# Mutating a minibinder against a DUF4261 domain-containing protein

The target is a DUF4261 domain-containing protein from Gammaproteobacteria, and the starting design is an 88-residue minibinder. All structures here are predicted, and every effect on binding is computed from them rather than measured.

Target sequence: MTMLFYGFDKYEVEGVAGVWMRTYGAQAYGLPDFAALAEGHHEGERYSGVFNNILAYLRQSGAAMAAGHTMQIGETTYMKLREPAENEYYLQGPGTTLVAELIESDQVNH

Starting design: PSKKLKELLEFIKEVFPEDASRKLREFVSNFPEDDAKTFLQILRELRDKREDQIGKVKLEIIPNDDGSVTFIFYFPDGDVFILIAKKL

Backbone model:
């Protein structure tokens, strides 16, 4: 296998502020898909790059990610993974989906 | 062409409208079997999710500077599906 193929969706949900960004199709590689709620389409471009790099890394390394995992994705930016909430039914997919929440280091409890 | 590539090409011809079908077939024409299998799986899932609209989809294929390719599927209801193909 010489290529990585995955889908990338952007959509607004009635009653939810922001734009959902998500991958799908990663289950073909035994990998989770990722989703994040962006404030707008500008922020959403950042998520596409982040998800691209994570999926490529997982595919090549065989590493695993799960809910509760936190990873650094920038100098002061972290990503925490969780399962979709019950009311986030629109995130359902054929495989595992993990929701990514961006955390800035200056927002950590002091 | 491999058995999976023949299967992929037939699926594309059957499912997608003429212009999108031509672009997709051109792109996949030299796919090895494993890539054809995975791409077919993704396109089948897209068809299943958009069964009523897939026959009216418009497709844009954008080669990126890093050698990856972006596929943008425009559906009649205004929805967009983006597919990324990245060489490893």
């Amino acid at each position: 296998m010489t290529m990585l193929f995955y889908g990338f969706d952007k959509y607004e949900v009635e009653g939810v502020a922001g734009v959902w960004m998500r991958t799908y199709g990663a289950q073909a590689y035994g990998l989770p898909d990722f989703a994040a709620l962006a404030e707008g389409h500008h922020e959403g471009e950042r998520y596409s790059g982040v998800f691209n790099n994570i999926l490529a890394y997982l595919r090549q390394s065989g590493a695993a990610m799960a809910a509760g995992h936190t990873m650094q994705i920038g100098e002061t930016t972290y990503m925490k993974l969780r399962e979709p909430a019950e009311n986030e039914y629109y995130l359902q997919g054929p495989g595992t989906t993990l929701v990514a929440e961006l955390i800035e280091s200056d927002q950590v409890n002091h | 062409p491999s058995k999976k590539l023949k299967e992929l090409l037939e699926f594309i011809k059957e499912v997608f409208p003429e212009d999108a079908s031509r672009k997709l077939r051109e792109f996949v024409s030299n796919f090895p079997e494993d890539d054809a299998k995975t791409f077919l799986q993704i396109l089948r899932e897209l068809r299943d999710k958009r069964e009523d609209q897939i026959g009216k989809v418009k497709l844009e294929i954008i080669p990126n500077d890093d050698g990856s390719v972006t596929f943008i599927f425009y559906f009649p209801d205004g929805d967009v599906f983006i597919l990324i193909a990245k060489k490893l």

In the starting model, the binder's third strand pairs with a target strand. Binder Ile82, Ile84 and Lys86 make backbone hydrogen bonds with target Phe8, Tyr6 and Leu4, respectively, and the binder's terminal Leu88 extends the ladder to target Thr2.

The binder's third helix lies alongside, with Asp35 hydrogen-bonded to target Thr2 and Met3, Gln41 against target Ala28, and Glu45 hydrogen-bonded to target Gln27. Target Phe5 is surrounded by binder Phe31, Thr38, Phe39, Ile42, Leu83 and Ala85.

Each mutant is made from, and compared with, the best design so far, called the working design.

## 1. Ile84Ala

Carrying Ile84Ala, the binder is predicted to bind less well than the starting design. Ile84 sits in the pairing strand, bonding to the backbone of target Tyr6 and packing against that residue. The mutant cannot be placed reliably on the target. Alanine offers less hydrophobic surface and favors strands less than isoleucine, and either could explain the loss. Ile84 stays.

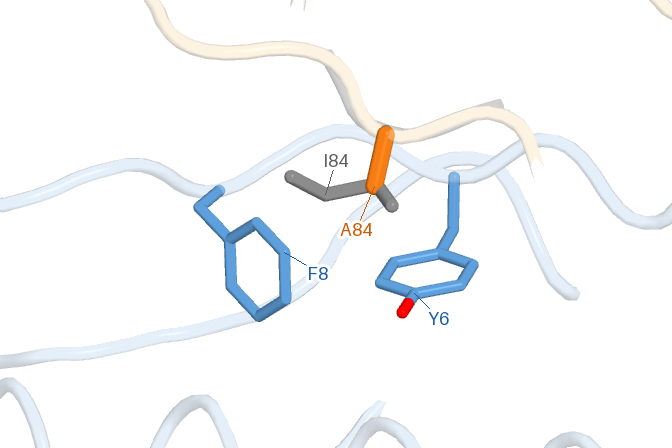
Ile84Ala beside target Tyr6 and Phe8, with the old side chain in gray, the new one in orange and target residues in blue. Each close-up shows one of several predicted models, with close polar atoms joined by dashes; the text counts only contacts that most of the models share.

## 2. Ala85Phe

For Ala85Phe, the model expects binding to fall. The methyl group of Ala85 points from the strand toward target Phe5, and with phenylalanine there the binding mode becomes uncertain. Other binder side chains already crowd around Phe5, so there is probably no room for another ring. The mutation is dropped.

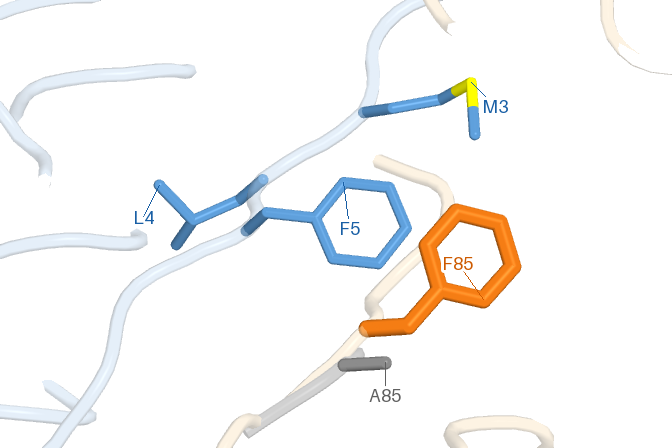
Ala85Phe with target Met3, Leu4 and Phe5.

## 3. Ile42Val and Ile84Met

Grafting Ile42Val and Ile84Met onto the working design leaves its predicted grip about unchanged. In the helix, the shorter Val42 still reaches target Phe5. In the strand, Met84 keeps both the backbone bond and the packing with target Tyr6.

Elsewhere, binder Leu88 gains contact with target Arg59, while binder Asp34 leaves target Met1 and binder Asp35 loses a hydrogen bond to target Thr2. The hydrophobic replacements appear to do the same jobs as the originals, and neither is kept.

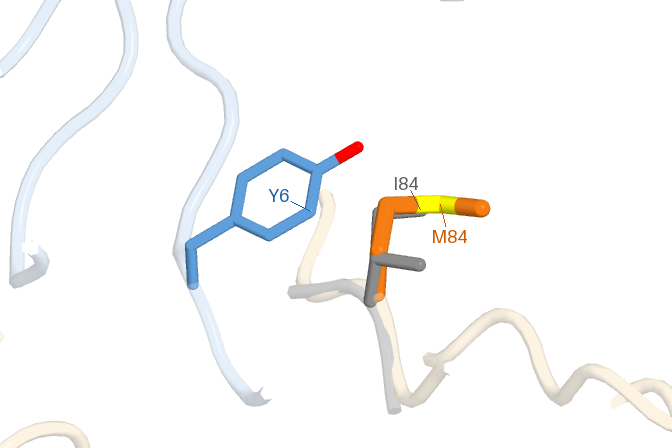
Ile84Met next to target Tyr6.

## 4. Gln41Phe

Between Gln41Phe and the working design, the predicted advantage goes to the mutant. Gln41, on the third helix, touches only target Ala28, whereas Phe41 lies against both Gln27 and Ala28 in a target helix. Binder Leu88 also picks up target Arg59, and binder Glu45 gives up its hydrogen bond to Gln27.

The ring plausibly covers enough surface to outweigh that bond, since polar contacts near solvent compete with water and often contribute little. This mutant becomes the working design.

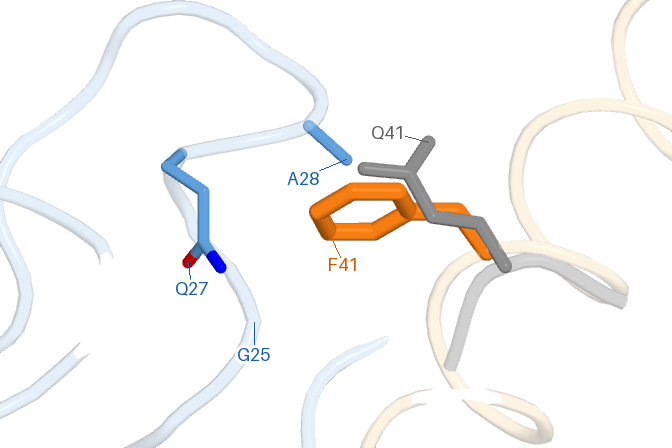
Gln41Phe with target Gly25, Gln27 and Ala28.

## 5. Ala85Leu and Leu88Pro

The Ala85Leu and Leu88Pro mutant seems, by prediction, to bind far less strongly than the working design. Before the change, Ala85 touches target Phe5, while Leu88 bonds to the backbone of target Thr2 and rests on target Met3, Leu4, Arg59 and Gln60. Afterward, no dependable complex emerges.

Leucine may crowd Phe5, and proline lacks both a backbone amide hydrogen and leucine's reach. Their shares of the loss cannot be separated, and both are discarded.

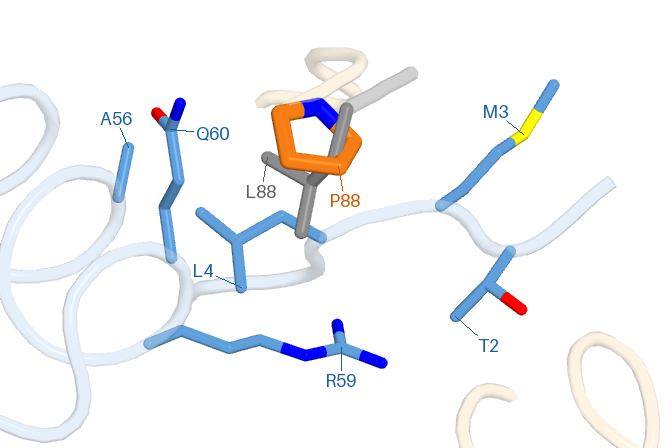
Leu88Pro among target Thr2, Met3, Leu4, Ala56, Arg59 and Gln60.

## 6. Phe41Tyr and Ala85Glu

In simulations of the complex, the mutant with Phe41Tyr and Ala85Glu binds far less favorably than the working design. Its placement is too uncertain to show what becomes of the old contacts, Phe41 with target Gln27 and Ala28, and Ala85 with target Phe5.

Tyrosine adds only a hydroxyl, whereas glutamate brings bulk and charge into a hydrophobic cluster. That makes Ala85Glu the likelier cause, though it is not tested alone. The working design stands.

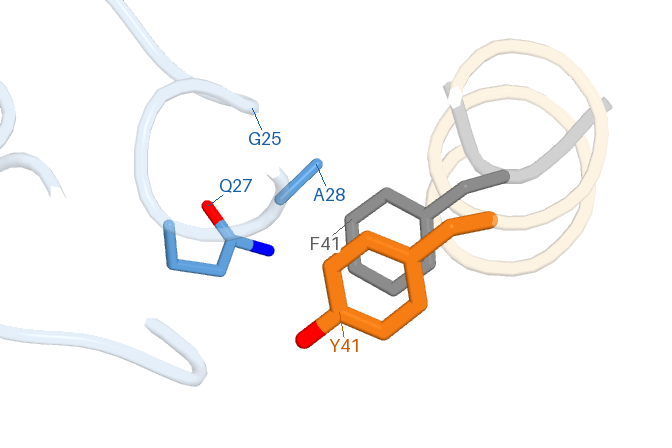
Phe41Tyr near target Gly25, Gln27 and Ala28.

## 7. Phe39Tyr

With Phe39Tyr, the binder's computed binding is impaired relative to the working design. Phe39 extends from the third helix onto target Phe5, and the tyrosine version finds no convincing fit. A hydroxyl is costly to bury without a hydrogen-bond partner, which may be the trouble in these nonpolar surroundings. Phe39 is retained.

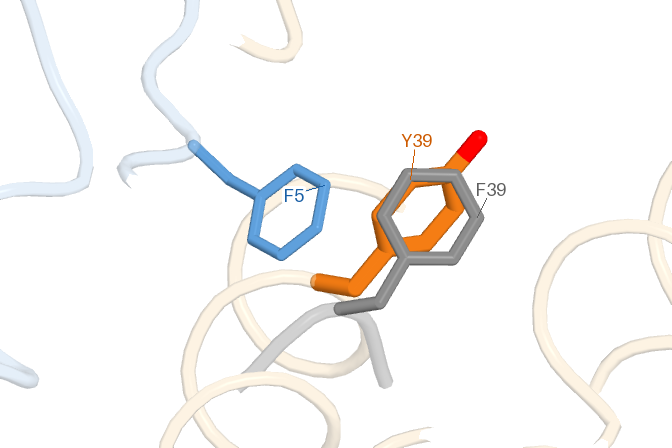
Phe39Tyr beside target Phe5.

## 8. Phe41Glu

The model expects Phe41Glu to lower binding. The mutation removes the ring that covers target Gln27 and Ala28, and the resulting complex is poorly defined. Neither target residue has a positive charge to reward a carboxylate. With phenylalanine also ahead of glutamine, this patch seems to prefer a broad nonpolar partner. Phe41 stays.

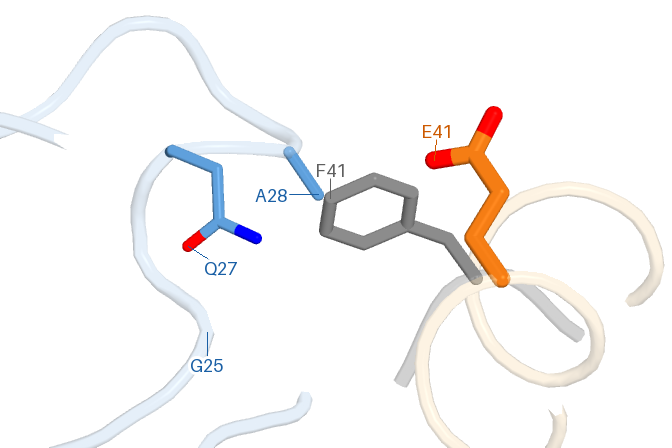
Phe41Glu with target Gly25, Gln27 and Ala28.

## 9. Phe39Tyr and Leu88Phe

Adding Phe39Tyr and Leu88Phe to the working design greatly loosens its modelled grip. Phe39 normally meets target Phe5, and Leu88 lies between the target's first residues and its Arg59 and Gln60. The mutant gives no trustworthy contacts to compare.

The loss exceeds that of Phe39Tyr alone, suggesting that the larger terminal residue adds a cost in this combination. Neither mutation is adopted.

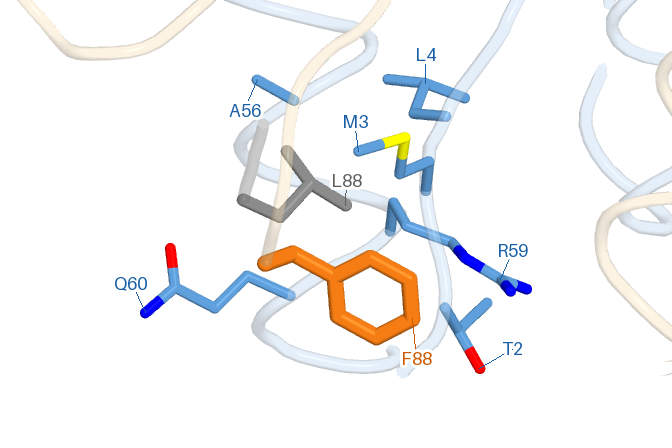
Leu88Phe among target Thr2, Met3, Leu4, Ala56, Arg59 and Gln60.

## 10. Phe39Leu and Ile42Val

Phe39Leu with Ile42Val versus the working design: the predicted advantage is with the working design. Both original helix residues press on target Phe5, and with both shortened the binder has no well-defined position.

Ile42Val is tolerated in mutant 3, which points toward the missing ring at position 39. Trimming two neighbors at once could also leave Phe5 too loosely enclosed. The pair is set aside.

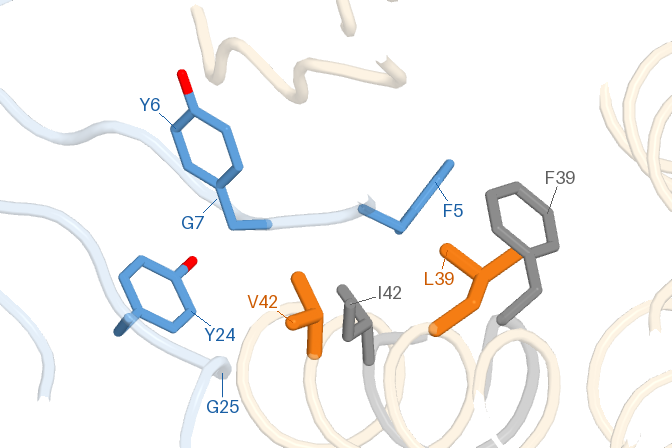
Ile42Val and Phe39Leu with target Phe5, Tyr6, Gly7, Tyr24 and Gly25.

## 11. Ile84Tyr

In the model, the Ile84Tyr mutant appears to bind about as strongly as the working design. Tyr84 keeps the backbone bond to target Tyr6 and lies on target Tyr6 and Phe8, as isoleucine does in this background. Binder Glu45 gains contact with target Pro94, while binder Lys86 and Leu88 lose touch with target Ala56 and Met3, respectively.

Neighboring strand residues point in opposite directions, which probably explains why position 84 accepts a ring and position 85 does not. With no gain, the mutation is not kept.

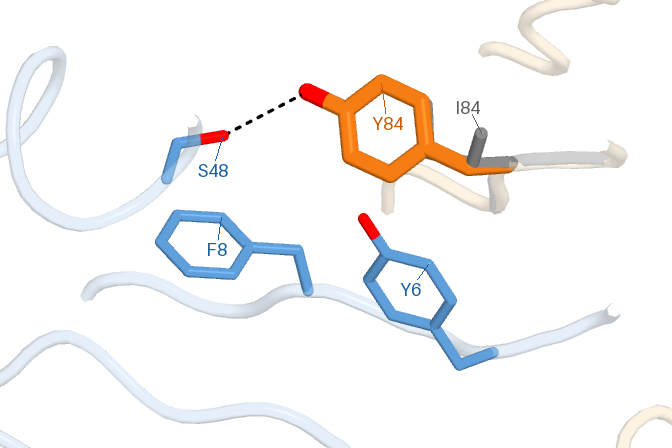
Ile84Tyr near target Tyr6, Phe8 and Ser48.

## 12. Phe39His and Lys86Glu

The simulated complex is far less favorable with Phe39His and Lys86Glu. In the working design, Phe39 contacts target Phe5, while Lys86 pairs with the backbone of target Leu4 and leans on target Ala56. The mutant's arrangement is unresolved.

Histidine puts a smaller, polar ring beside Phe5, and glutamate shortens side chain 86 and reverses its charge. Every replacement of Phe39 accompanies a loss, but Lys86Glu may contribute too. Both are dropped.

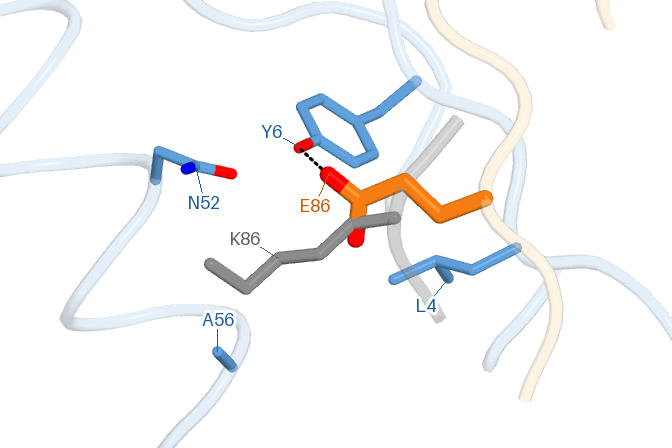
Lys86Glu with target Leu4, Tyr6, Asn52 and Ala56.

## 13. Lys87Pro

Carrying Lys87Pro, the binder is greatly improved in predicted binding. Lys87, at the end of the pairing strand, touches target Met3. Pro87 meets target Met1 instead, and the binder shifts on the target. Along the binder's helix, Asp34 reaches target Ala28, Thr38 leaves target Tyr29 to lie on Phe5 and Tyr24, and Phe41 comes away from target Gln27 and Ala28.

Proline restricts the backbone and removes a charge, which may let the tail and helix settle more favorably. The gain probably reflects this wider rearrangement more than the Met1 contact. This mutant is the new working design.

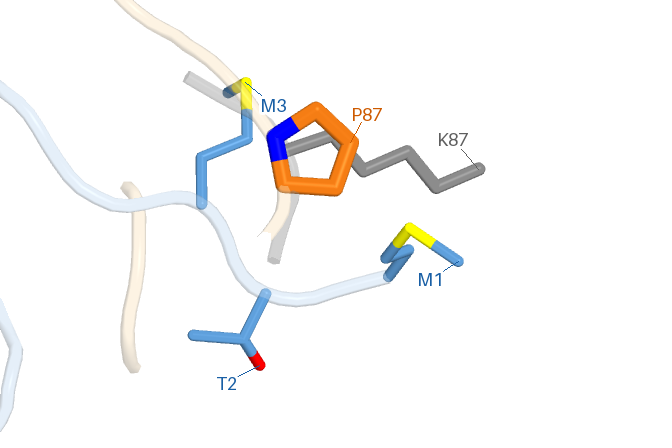
Lys87Pro with target Met1, Thr2 and Met3, the old binder laid onto the new pose.

## 14. Ile84Val and Leu88Phe

For Ile84Val with Leu88Phe, the model expects binding to rise. In the shifted arrangement, Leu88 lies against target Leu4, Tyr29, Leu55, Ala56 and Arg59, with a hydrogen bond from its backbone to Arg59. Phe88 keeps all of these, adds target Met3 and restores the backbone pairing with target Thr2. Val84, well suited to a strand, holds its backbone bond to target Tyr6 but no longer reaches target Phe8.

The contacts suggest that the ring fills a largely hydrophobic pocket better, although neither mutation is isolated. Leu88Phe also occurs in mutant 9, which fares badly but has Tyr39 and lacks Pro87, so its value may depend on context. Both mutations are carried forward.

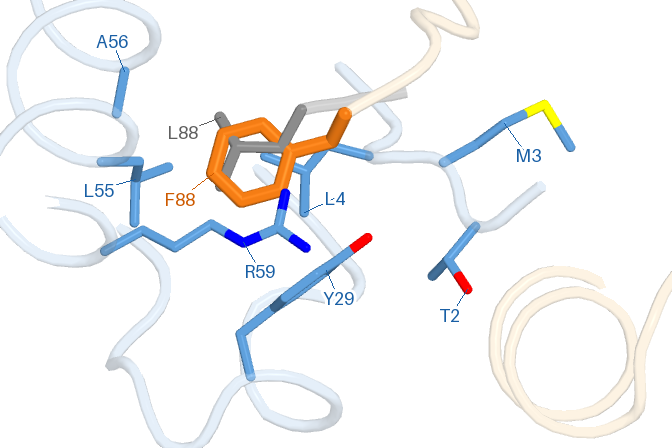
Leu88Phe among target Thr2, Met3, Leu4, Tyr29, Leu55, Ala56 and Arg59.

## 15. Thr38Met and Ile42Met

Grafting Thr38Met and Ile42Met onto the working design sharply weakens its predicted grip. Thr38 and Ile42, a helical turn apart, both contact target Phe5 and Tyr24, and Thr38 also touches target Gly25. The mutant cannot be positioned with confidence.

Two long side chains in place of compact, branched ones may push the helix off the target, though either could be mainly responsible. Neither is kept.

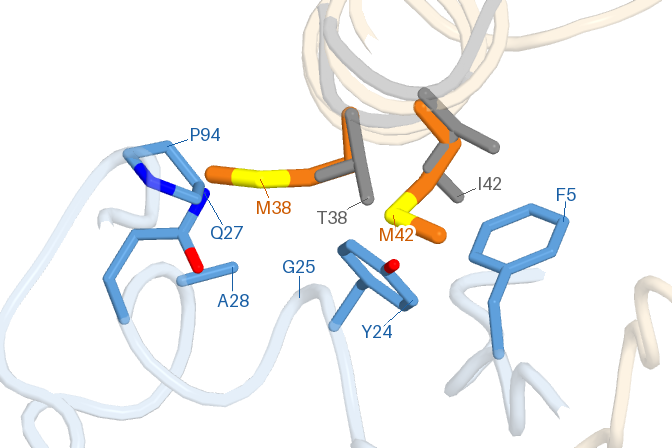
Thr38Met and Ile42Met laid onto the earlier design's pose, with target Phe5, Tyr24, Gly25, Gln27, Ala28 and Pro94.

## 16. Pro32Asn

Pro32Asn against the working design is a tie in computed binding. Pro32, in the loop before the third helix, only grazes target Met1, while Asn32 forms a hydrogen bond to target Thr2. A bond at the rim may do little more than replace one with water, and the loop may also lose some rigidity. Pro32 stays.

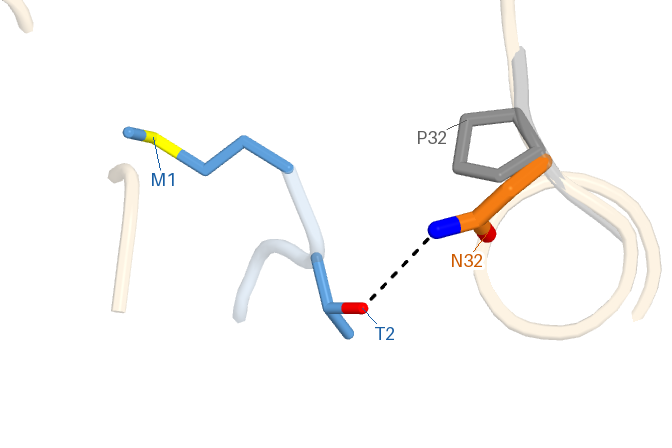
Pro32Asn beside target Met1 and Thr2.

## The resulting design

The best design is mutant 14, which carries Gln41Phe, Ile84Val, Lys87Pro and Leu88Phe. It is predicted to bind far better than the start, with a confidently modelled interface.

Final sequence: PSKKLKELLEFIKEVFPEDASRKLREFVSNFPEDDAKTFLFILRELRDKREDQIGKVKLEIIPNDDGSVTFIFYFPDGDVFILVAKPF

The strand pairing and the cluster around target Phe5 persist, but the helix has new partners. Binder Phe41 now lies on target Tyr24, Gly93 and Pro94. Binder Glu45 forms a salt bridge with target Arg22 and a hydrogen bond to Tyr24, and binder Lys49 forms a salt bridge with target Asp9.

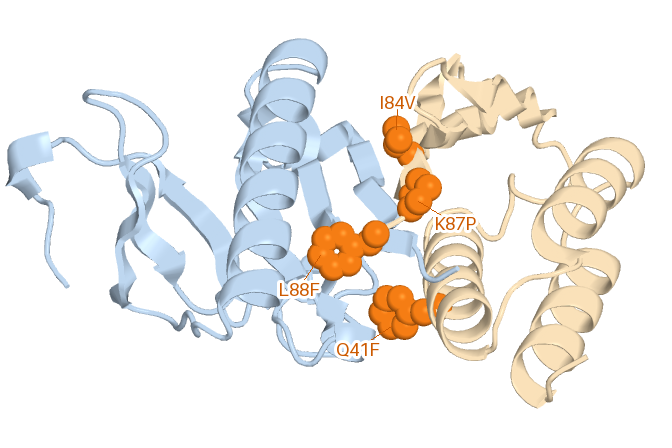
The final complex, with the target in pale blue, the binder in pale orange and the side chains that differ from the start as orange spheres.

## What this target wants from a binder

The predictions favor backbone pairing from binder positions 82, 84, 86 and 88 to target Phe8, Tyr6, Leu4 and Thr2. Position 84 is fairly permissive: isoleucine, valine, methionine and tyrosine all occur without a predicted loss, while alanine is disfavored.

Around target Phe5, they favor a snug, mostly nonpolar enclosure, with phenylalanine at binder position 39, alanine at 85 and compact, branched residues at 38 and 42. At position 41, phenylalanine does better than glutamine or glutamate. The salt bridges from binder Glu45 and Lys49 suit the target's charges, but no mutant tests them.

At the binder's tail, proline at 87 gives the largest predicted gain. With it in place, the models favor a large hydrophobic residue at 88, phenylalanine in the best design, against target Leu4, Tyr29, Leu55 and Ala56.

The predictions argue against adding bulk or charge at 85, making 39 smaller or more polar, and lengthening 38 and 42 together.